# An antibody against a Streptomyces translational repressor

The surface this antibody covers is mostly helical: neighbouring helices and the edge of a strand, where hydrophobic side chains lie among polar and charged ones. It belongs to the cytotoxic translational repressor of a toxin-antitoxin stability system from Streptomyces jumonjinensis.

Target sequence: MTWRVIIPTDFQQRIWDLPPGPRSALHDFVAERLRIDPHAATSPYGQDPGGPVQVRTAAVGPLITAWIVSAKSGDITLVELVHAG

Starting antibody Fv: VH: EVQLVESGGALVQPGRSLRLSCAASGFTFSDTNMHWVRQAPGKGLEWVSGIFPGGNPFGYADSVKGRFTISRDNAKNSLYLQVNSLRAEDTALYYCVKVLEEDGYLPPDVGTLDYWGQGTLVTVSS VL: DIVMTQFPLSLPVTPGEPASISCRSSQSLKLSSGKTKLDWYLQKPGQSPQLLIYLASNRASGVPDRFSGSGSGTDFTLKISRVEAEDVGVYYCMQTYDTPTFGQGTRLEIK

Here is the predicted structure of the unmutated complex.
């Protein structure tokens, strides 16, 4: 199955403004892990019993990220990005 | 199969404006980062600007900041560069460039400049 | 901005001989992931630039294996094991670690 990762426009500028290290780490995480197997690459948020649309999280170096993973559409949408350091 | 065809270059006086265009085909334009790179006659290469698939510029060279605006029209598979307040030092061949095929599903990064068009010549002469 | 310095600026070579072109960056181009954000281009006379090497050491599609790239951090080398007449042109290094910048170019000529 081919997943489509969606980076909303407001996040695109925020990602570009990251230092080069974290920016590249996020790019590689999406390219090599997230779009390949999003459920293996992320952790479920809270104790959600599951379903076709889930909120999932991942730490990517100094970044804390959250994603909506939809098995219905095959889309993975970035919904939160925090640079802790 | 990839084609990038630049146009809009001309001989103009300082202070004038031009709109450069690049028609793209042979790849999924709407998923691809695009760039402008210029080369003054007899000189080296200078990166000018780049743009994400969604239409946000990710920057400008300091030499053009505030005067140049990059944009794209994904419905027309076209990349643009609005070049305002032209100076003699803007005289150059302007290349349209696509990155190596990473689909538009990836977070913003410069990417690797892969395929270059033939360029369109801007000459600014007083 | 990251300054890219190439040397030599002019490189006359006898066909069949090796050639080596150096590129130095004003800061490290190595990301924490291990990737090195340095690319090499060739501009043959009268042509647009073409990609030779990306991420310091990967040959682009269709590039002969006589071309190789090496280096990490701040010092990089492009090598041609046996120069052929078709290799004449100007070679550029470029960094994509941050706002892209090019080296000033190395003109390779047949003597």
């Amino acid at each position: 199955m081919t997943w489509r990762v969606i980076i909303p426009t407001d996040f695109q500028q925020r990602i570009w403004d990251l230092p080069p290290g974290p920016r590249s780490a996020l790019h590689d995480f999406v390219a090599e892990r997230l779009r390949i197997d999003p459920h293996a690459a992320t952790s479920p948020y809270g104790q959600d019993p599951g379903g076709p649309v889930q909120v999932r999280t991942a730490a990517v170096g100094p970044l804390i990220t959250a994603w909506i993973v939809s098995a219905k559409s095959g889309d993975i949408t970035l919904v939160e990005l925090v640079h802790a350091g | 199969e990839v084609q990038l065809v630049e146009s809009g270059g001309a001989l103009v006086q300082p202070g004038r404006s031009l709109r450069l265009s690049c028609a793209a085909s042979g790849f999924t334009f709407s998923d691809t980062n695009m760039h402008w790179v210029r080369q003054a006659p007899g000189k080296g290469l200078e990166w000018v600007s780049g743009i994400f698939p969604g239409g946000n510029p990710f920057g400008y060279a300091d030499s053009v900041k505030g005067r140049f605006t990059i944009s794209r029209d994904n419905a027309k598979n076209s990349l643009y560069l609005q070049v305002n307040s032209l100076r003699a030092e803007d005289t150059a061949l302007y290349y349209c460039v696509k990155v190596l095929e990473e689909d538009g599903y990836l977070p913003p990064d410069v990417g690797t400049l892969d395929y270059w068009g033939q360029g369109t010549l801007v000459t600014v002469s007083s | 901005d990251i300054v890219m310095t190439q040397f030599p600026l002019s490189l006359p070579v006898t066909p069949g001989e090796p050639a080596s072109i150096s590129c130095r960056s004003s800061q490290s181009l190595k990301l924490s992931s291990g990737k090195t954000k340095l690319d090499w281009y060739l501009q043959k006379p009268g042509q647009s630039p073409q990609l030779l090497i990306y991420l310091a050491s990967n040959r682009a599609s269709g590039v002969p294996d006589r071309f190789s790239g090496s280096g990490s951090g701040t010092d990089f080398t492009l090598k041609i094991s046996r120069v052929e007449a078709e290799d004449v042109g100007v070679y550029y290094c470029m960094q994509t670690y941050d706002t892209p910048t090019f080296g000033q170019g190395t003109r390779l000529e047949i003597k």

All structures and binding effects here come from computation, not measurement. Antibody residues are marked heavy or light and numbered sequentially along each chain. Each round mutates the incumbent, the best design so far, and is compared with it. The first incumbent is the starting antibody, which has no reliably modelled position on the target.

## The loops of the antibody

### What do heavy P108→Y and light S33→K do?

Result: The pair is predicted to be tolerated, with no gain, so the incumbent stays. Tyrosine swaps a rigid proline in CDR-H3 for an aromatic ring, and lysine adds positive charge to CDR-L1. The antibody's placement remains uncertain, so neither can be assigned a partner.

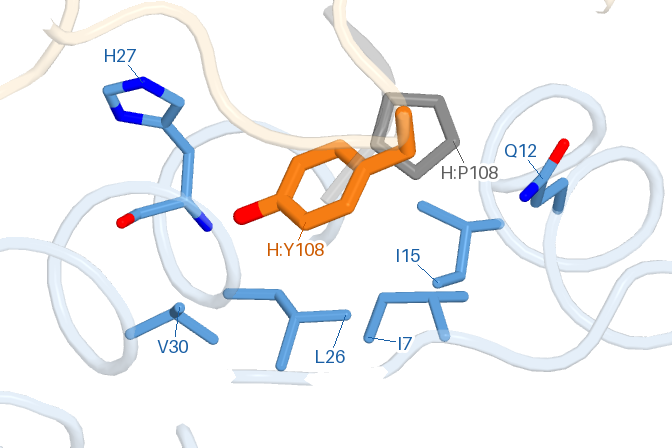
Heavy P108→Y with target I15, L26, H27 and V30, the old side chain in gray, the new in orange and the target's residues in blue. In every panel, a dashed line is a polar contact in that particular model; a bond that most other predictions lack is treated as absent in the text.

### How does the design fare with heavy L106→W and V110→L?

Result: It is expected to be a weaker binder and is dropped. Both mutations enlarge hydrophobic side chains in CDR-H3. The extra bulk may be hard to accommodate, but neither model is dependable enough to show a clash.

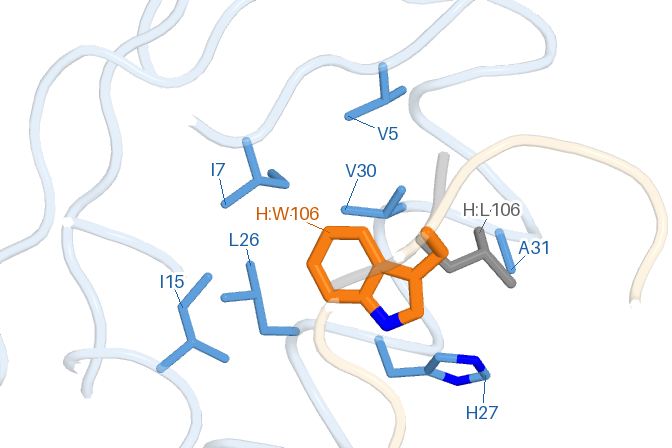
Heavy L106→W beside target I7, H27, V30 and A31.

### What follows from heavy G54→R and D109→P?

Result: These mutations are predicted to diminish binding, and the incumbent stands. Losing glycine restricts CDR-H2, while proline removes a charge and a backbone hydrogen-bond donor from CDR-H3. Either could disturb a loop, though no trustworthy contacts confirm it.

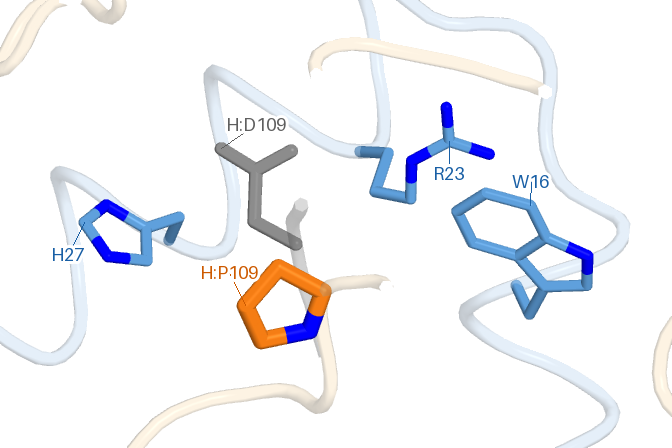
Heavy D109→P with target W16, R23 and H27.

### What about heavy E102→T with Y105→E?

Result: Predicted binding is about unchanged, and neither is kept. In effect, a negative charge moves along CDR-H3 and an aromatic ring disappears. The antibody still finds no definite place on the target.

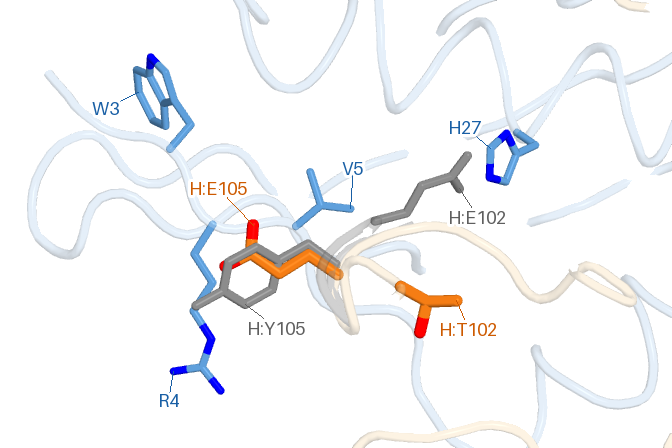
Heavy Y105→E and E102→T near target W3, R4, V5 and H27.

### What happens with heavy F52→V, G54→A and P108→L, plus light L31→F?

Result: The set is predicted to be tolerated but does not displace the incumbent. It does give an interpretable complex. Heavy L108 rests against target I7, I15, L26, H27 and V30, a largely hydrophobic patch suited to leucine, and light F31 lies against target S24, H27 and D28. Heavy V52 grazes target Q12, while heavy A54 has no lasting partner. Why these contacts bring no predicted gain is unclear.

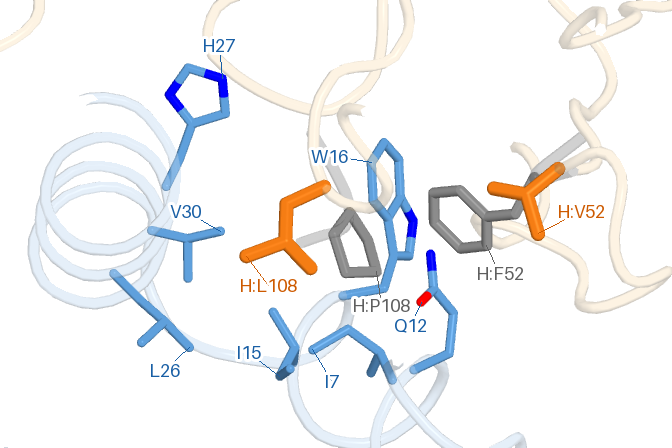
Heavy P108→L and F52→V with target I7, Q12, I15, L26 and V30.

### How do heavy F58→L and T112→G compare?

Result: Together they are predicted to be damaging and are discarded. CDR-H2 loses an aromatic ring, and CDR-H3 gains a flexible glycine. With the complex unresolved before and after, contacts cannot explain the decline.

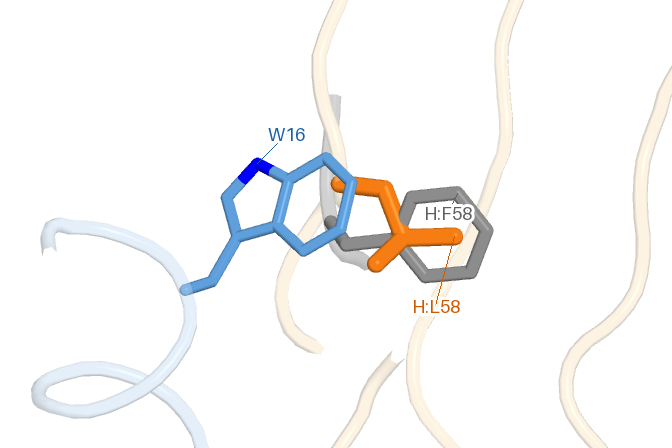
Heavy F58→L beside target W16.

### What comes of heavy N56→V and light Y97→D?

Result: A weaker binder is expected, so the starting antibody remains the incumbent. Valine removes a hydrogen-bonding amide from CDR-H2, and aspartate replaces a broad ring in CDR-L3 with a small charged group. Either loss could matter, but the placement is again too uncertain to tell.

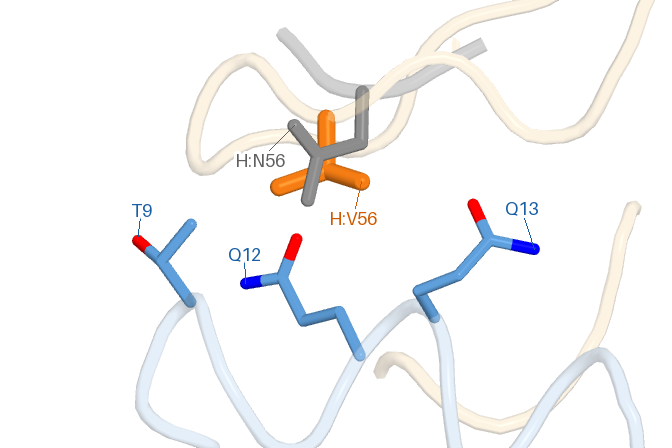
Heavy N56→V near target T9, Q12 and Q13.

## The heavy chain and the helical face

### What is the effect of heavy N56→Q and D109→E?

Result: The pair is predicted to boost binding and becomes the incumbent. Each mutation keeps its functional group and adds one carbon of reach, and the antibody now settles into a defined position. Heavy Q56 brushes target T9, Q12 and Q13. Heavy E109 lies against target H27, though close to the like charge of target D28. Longer reach plausibly helps, but the credit cannot be divided.

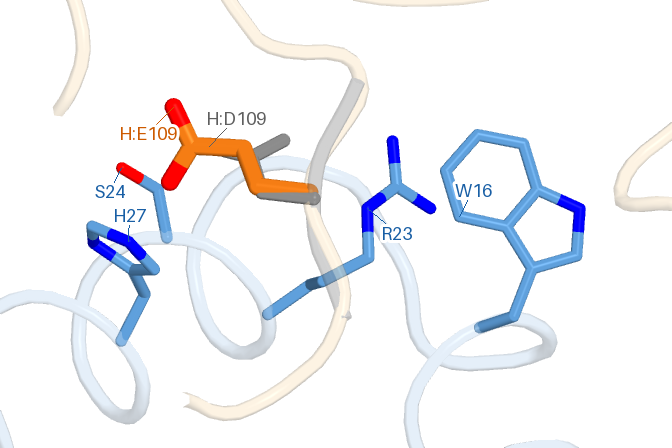
Heavy D109→E with target W16, R23, S24 and H27.

### What do heavy T32→Q, Q56→N, P108→D and T112→G bring?

Result: They are predicted to diminish binding sharply and are rejected. The defined placement is lost. Heavy P108 sits against target Q12 and I15 in the incumbent, and a charge beside that isoleucine is probably costly. Shortening heavy Q56 also undoes part of the previous change. Neither threonine has a steady target contact to lose.

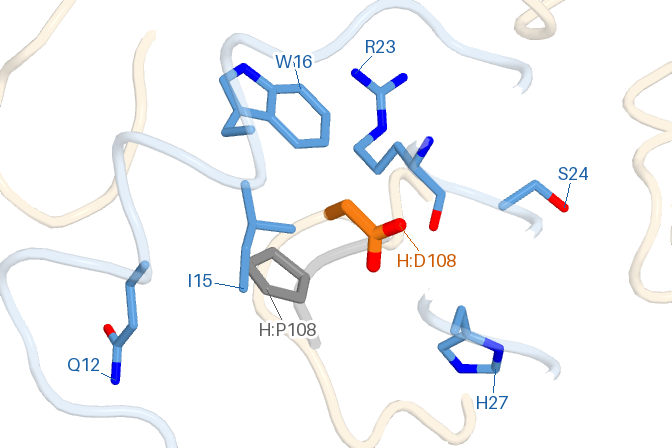
Heavy P108→D with target Q12, I15 and W16.

### How does the antibody respond to heavy G54→Q and light K35→W?

Result: This combination is predicted to be damaging and is not kept. In the incumbent, light K35 forms salt bridges with target D28 and E32, which tryptophan cannot do. Heavy G54 skims target Q12, perhaps leaving little room for a side chain. Either change might explain why the mutant has no reliable placement.

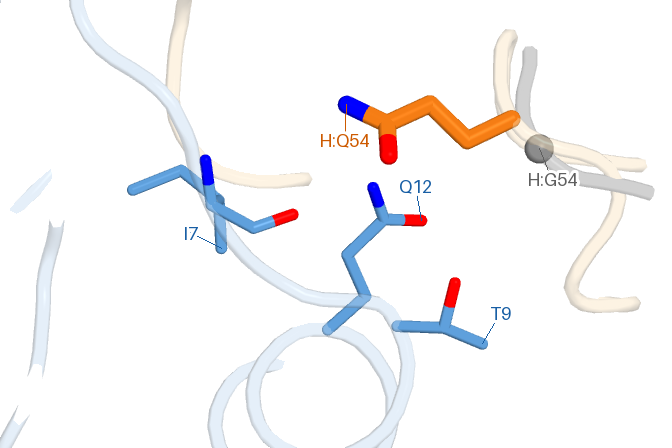
Heavy G54→Q near target I7, T9 and Q12.

### What changes with heavy F58→M and light Y97→L?

Result: The design is expected to be a stronger binder and takes over as incumbent. Heavy M58 keeps the packing and backbone hydrogen bond that phenylalanine makes with target W16. Light L97 still covers target P20 and adds a backbone hydrogen bond to target R23. Heavy P108 now also meets target W16, suggesting a closer fit around that ring.

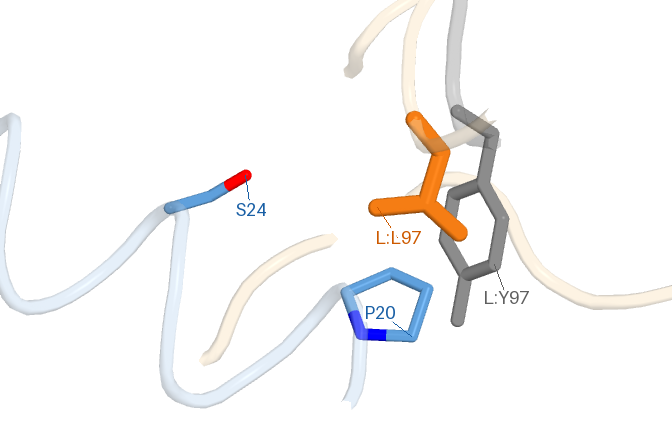
Light Y97→L beside target P20 and S24.

### What about heavy F52→L, D103→T and P108→L, with light K37→R?

Result: Predicted binding falls steeply, and the incumbent holds. The mutant cannot be placed with confidence. Heavy F52 and P108 both lean on target W16 in the incumbent, so replacing both rings may spoil that fit. Heavy D103 has no steady partner, and light K37 only grazes target S24. Leucine at heavy 108 appeared earlier in a tolerated set, so it cannot simply be blamed.

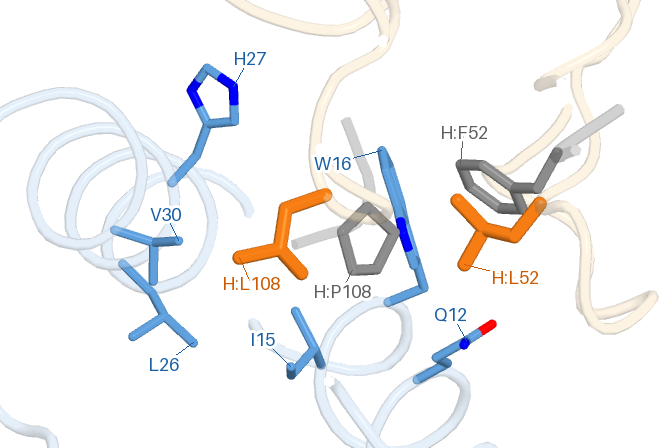
Heavy P108→L and F52→L with target Q12, I15, W16 and H27.

## The light chain and CDR-H3 at the rim

### Where do heavy P57→V and light L97→Q lead?

Result: They are predicted to be advantageous, and both are carried forward. Light Q97 still lies against target P20 but loses the backbone hydrogen bond to target R23. Light L31 shifts from target S24 to P20. Heavy 57 has no steady contact as either residue. The contacts do not readily explain the gain, though removing proline might let CDR-H2 relax.

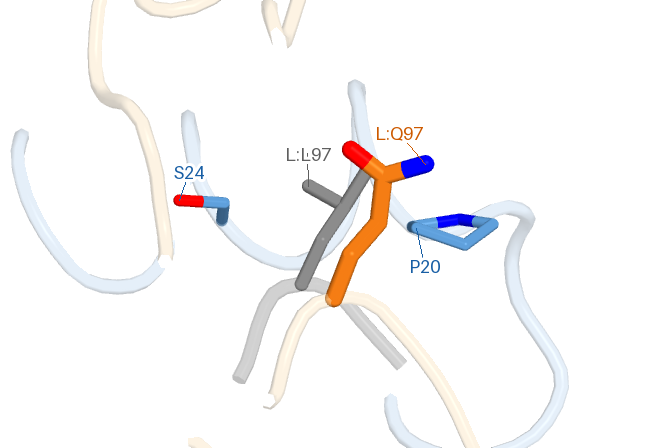
Light L97→Q beside target P20 and S24.

### What is the outcome of heavy Q56→D and E109→D?

Result: A much weaker binder is expected, and the pair is dropped. Heavy Q56 hydrogen-bonds to target Q13, whereas aspartate makes no lasting contact. Heavy D109 still touches target H27 but loses glutamate's packing on target S24 and its hydrogen bond to that residue's backbone. Light L31 returns to target S24. Both new side chains are shorter, which again suggests that reach matters.

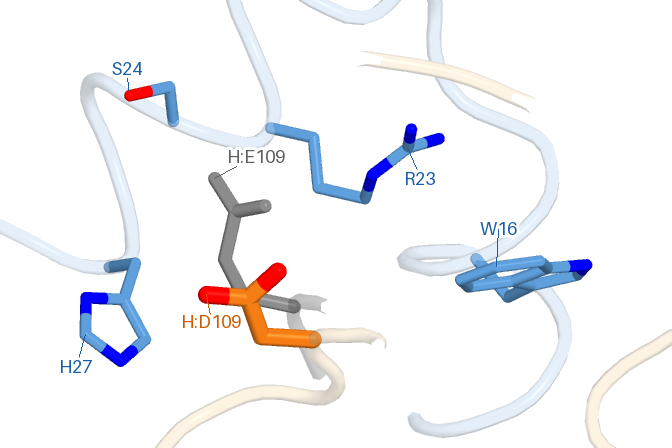
Heavy E109→D with target W16, R23, S24 and H27.

### How do heavy D103→L and light L31→P fare?

Result: They are predicted to be severely damaging, leaving the incumbent in place. Heavy D103 by now forms a salt bridge with target R35, which leucine cannot replace. Light L31 rests on target P20, and proline could reshape its loop. The mutant's position is uncertain, so the two effects cannot be separated.

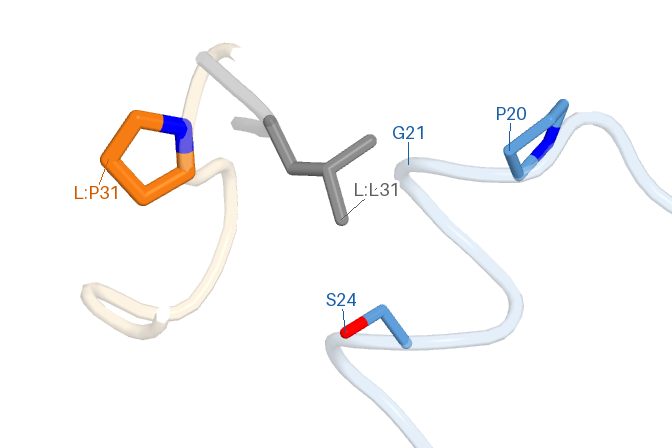
Light L31→P near target P20, G21 and S24.

### What follows from heavy D103→Y, L106→F and P107→G, plus light S33→T?

Result: The set is predicted to diminish binding greatly and is discarded. No dependable placement survives. In the incumbent, heavy P107 fits against target I15, L26, H27 and V30, and heavy L106 against target H27, A31 and R35. Glycine probably leaves that patch unfilled and loosens the loop. Tyrosine also forfeits the salt bridge to target R35, and threonine may disturb the hydrogen bond from light S33 to target S24.

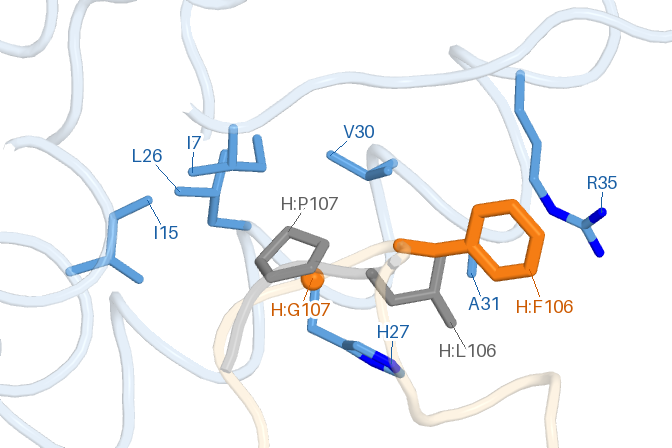
Heavy L106→F and P107→G with target I15, L26, H27, V30, A31 and R35.

### What do heavy M58→F, P107→Y and P108→S do alongside light S32→F?

Result: This design is expected to be a far weaker binder and is not adopted. Its placement is unreliable. Both prolines that cover the hydrophobic patch around target I15 are gone, and tyrosine may be too large and serine too polar to stand in. Light S32 only skims target G21. Phenylalanine at heavy 58 has already fitted against target W16, making it a less likely cause.

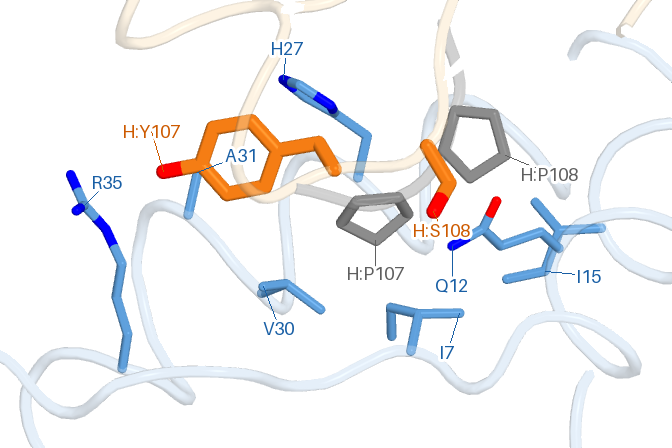
Heavy P107→Y and P108→S with target I7, Q12, I15, H27 and V30.

### What happens with heavy D103→E and Y105→Q, plus light L31→T and Q97→F?

Result: These mutations are predicted to boost binding and give a new incumbent. Heavy Y105 only brushes target V5, whereas glutamine packs against target I7 and hydrogen-bonds to its backbone. Heavy E103 trades the salt bridge with target R35 for a backbone hydrogen bond. Light T31 lies against target S24 instead of P20, which light F97 continues to cover.

Elsewhere, heavy E109 switches its hydrogen bond from target S24 to H27, and light S33 gains packing on target D28. The new anchor at target I7 may help, but no mutation is isolated.

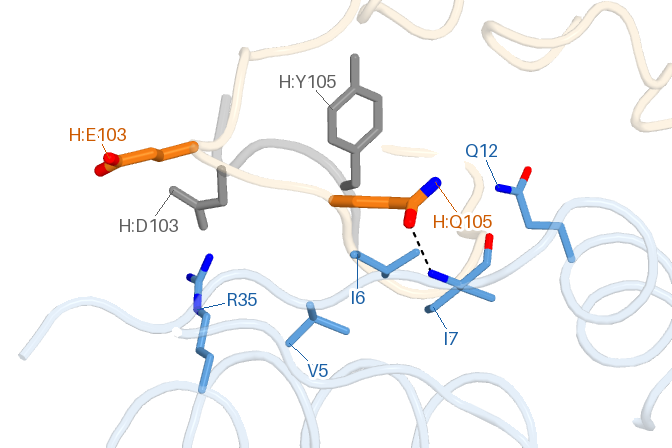
Heavy Y105→Q and D103→E with target V5, I6, I7, Q12 and R35.

## The interface as a whole

That incumbent is the best design overall, with a confidently modelled interface and far stronger predicted binding than the start. It carries heavy N56→Q, P57→V, F58→M, D103→E, Y105→Q and D109→E, with light L31→T and Y97→F.

Its sequence: VH: EVQLVESGGALVQPGRSLRLSCAASGFTFSDTNMHWVRQAPGKGLEWVSGIFPGGQVMGYADSVKGRFTISRDNAKNSLYLQVNSLRAEDTALYYCVKVLEEEGQLPPEVGTLDYWGQGTLVTVSS VL: DIVMTQFPLSLPVTPGEPASISCRSSQSLKTSSGKTKLDWYLQKPGQSPQLLIYLASNRASGVPDRFSGSGSGTDFTLKISRVEAEDVGVYYCMQTFDTPTFGQGTRLEIK

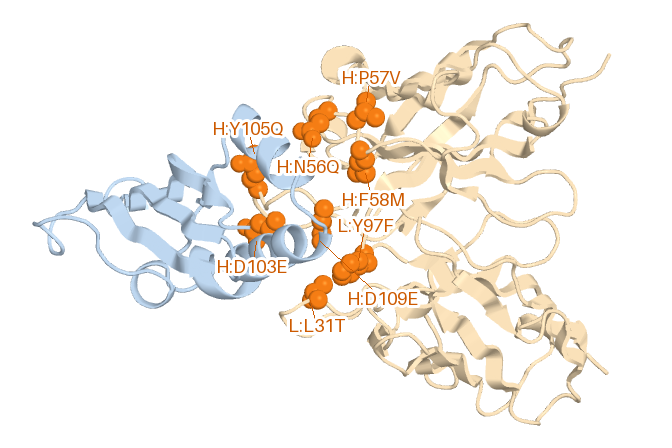
The whole final complex, with the target in pale blue, the antibody in pale orange and side chains that differ from the start as orange spheres.

### What does this target want from a binder?

The predictions favor a compact hydrophobic centre. Heavy P107 covers target I7, I15, L26, H27 and V30, with heavy L106 alongside, while heavy F52, M58 and P108 gather around target W16.

Around it, they favor polar side chains with enough reach: glutamine at heavy 56 for target Q13, glutamine at heavy 105 for the backbone of target I7, and glutamate at heavy 109 for target H27. An acidic residue is favored at heavy 103, near target R35.

On the light chain, the modelled interface pairs light K35 with target E32 and light D98 with target R23 in salt bridges. Small polar residues, light T31 and S33, meet target S24 and D28. Several uncharged side chains at light 97 can cover target P20.

Mutations always came in groups, so the cautions are inferences. The predictions argue against replacing the heavy P107 and P108 pair, shortening heavy 56 and 109, adding bulk at heavy 106, or removing the charge from heavy 103 or light 35.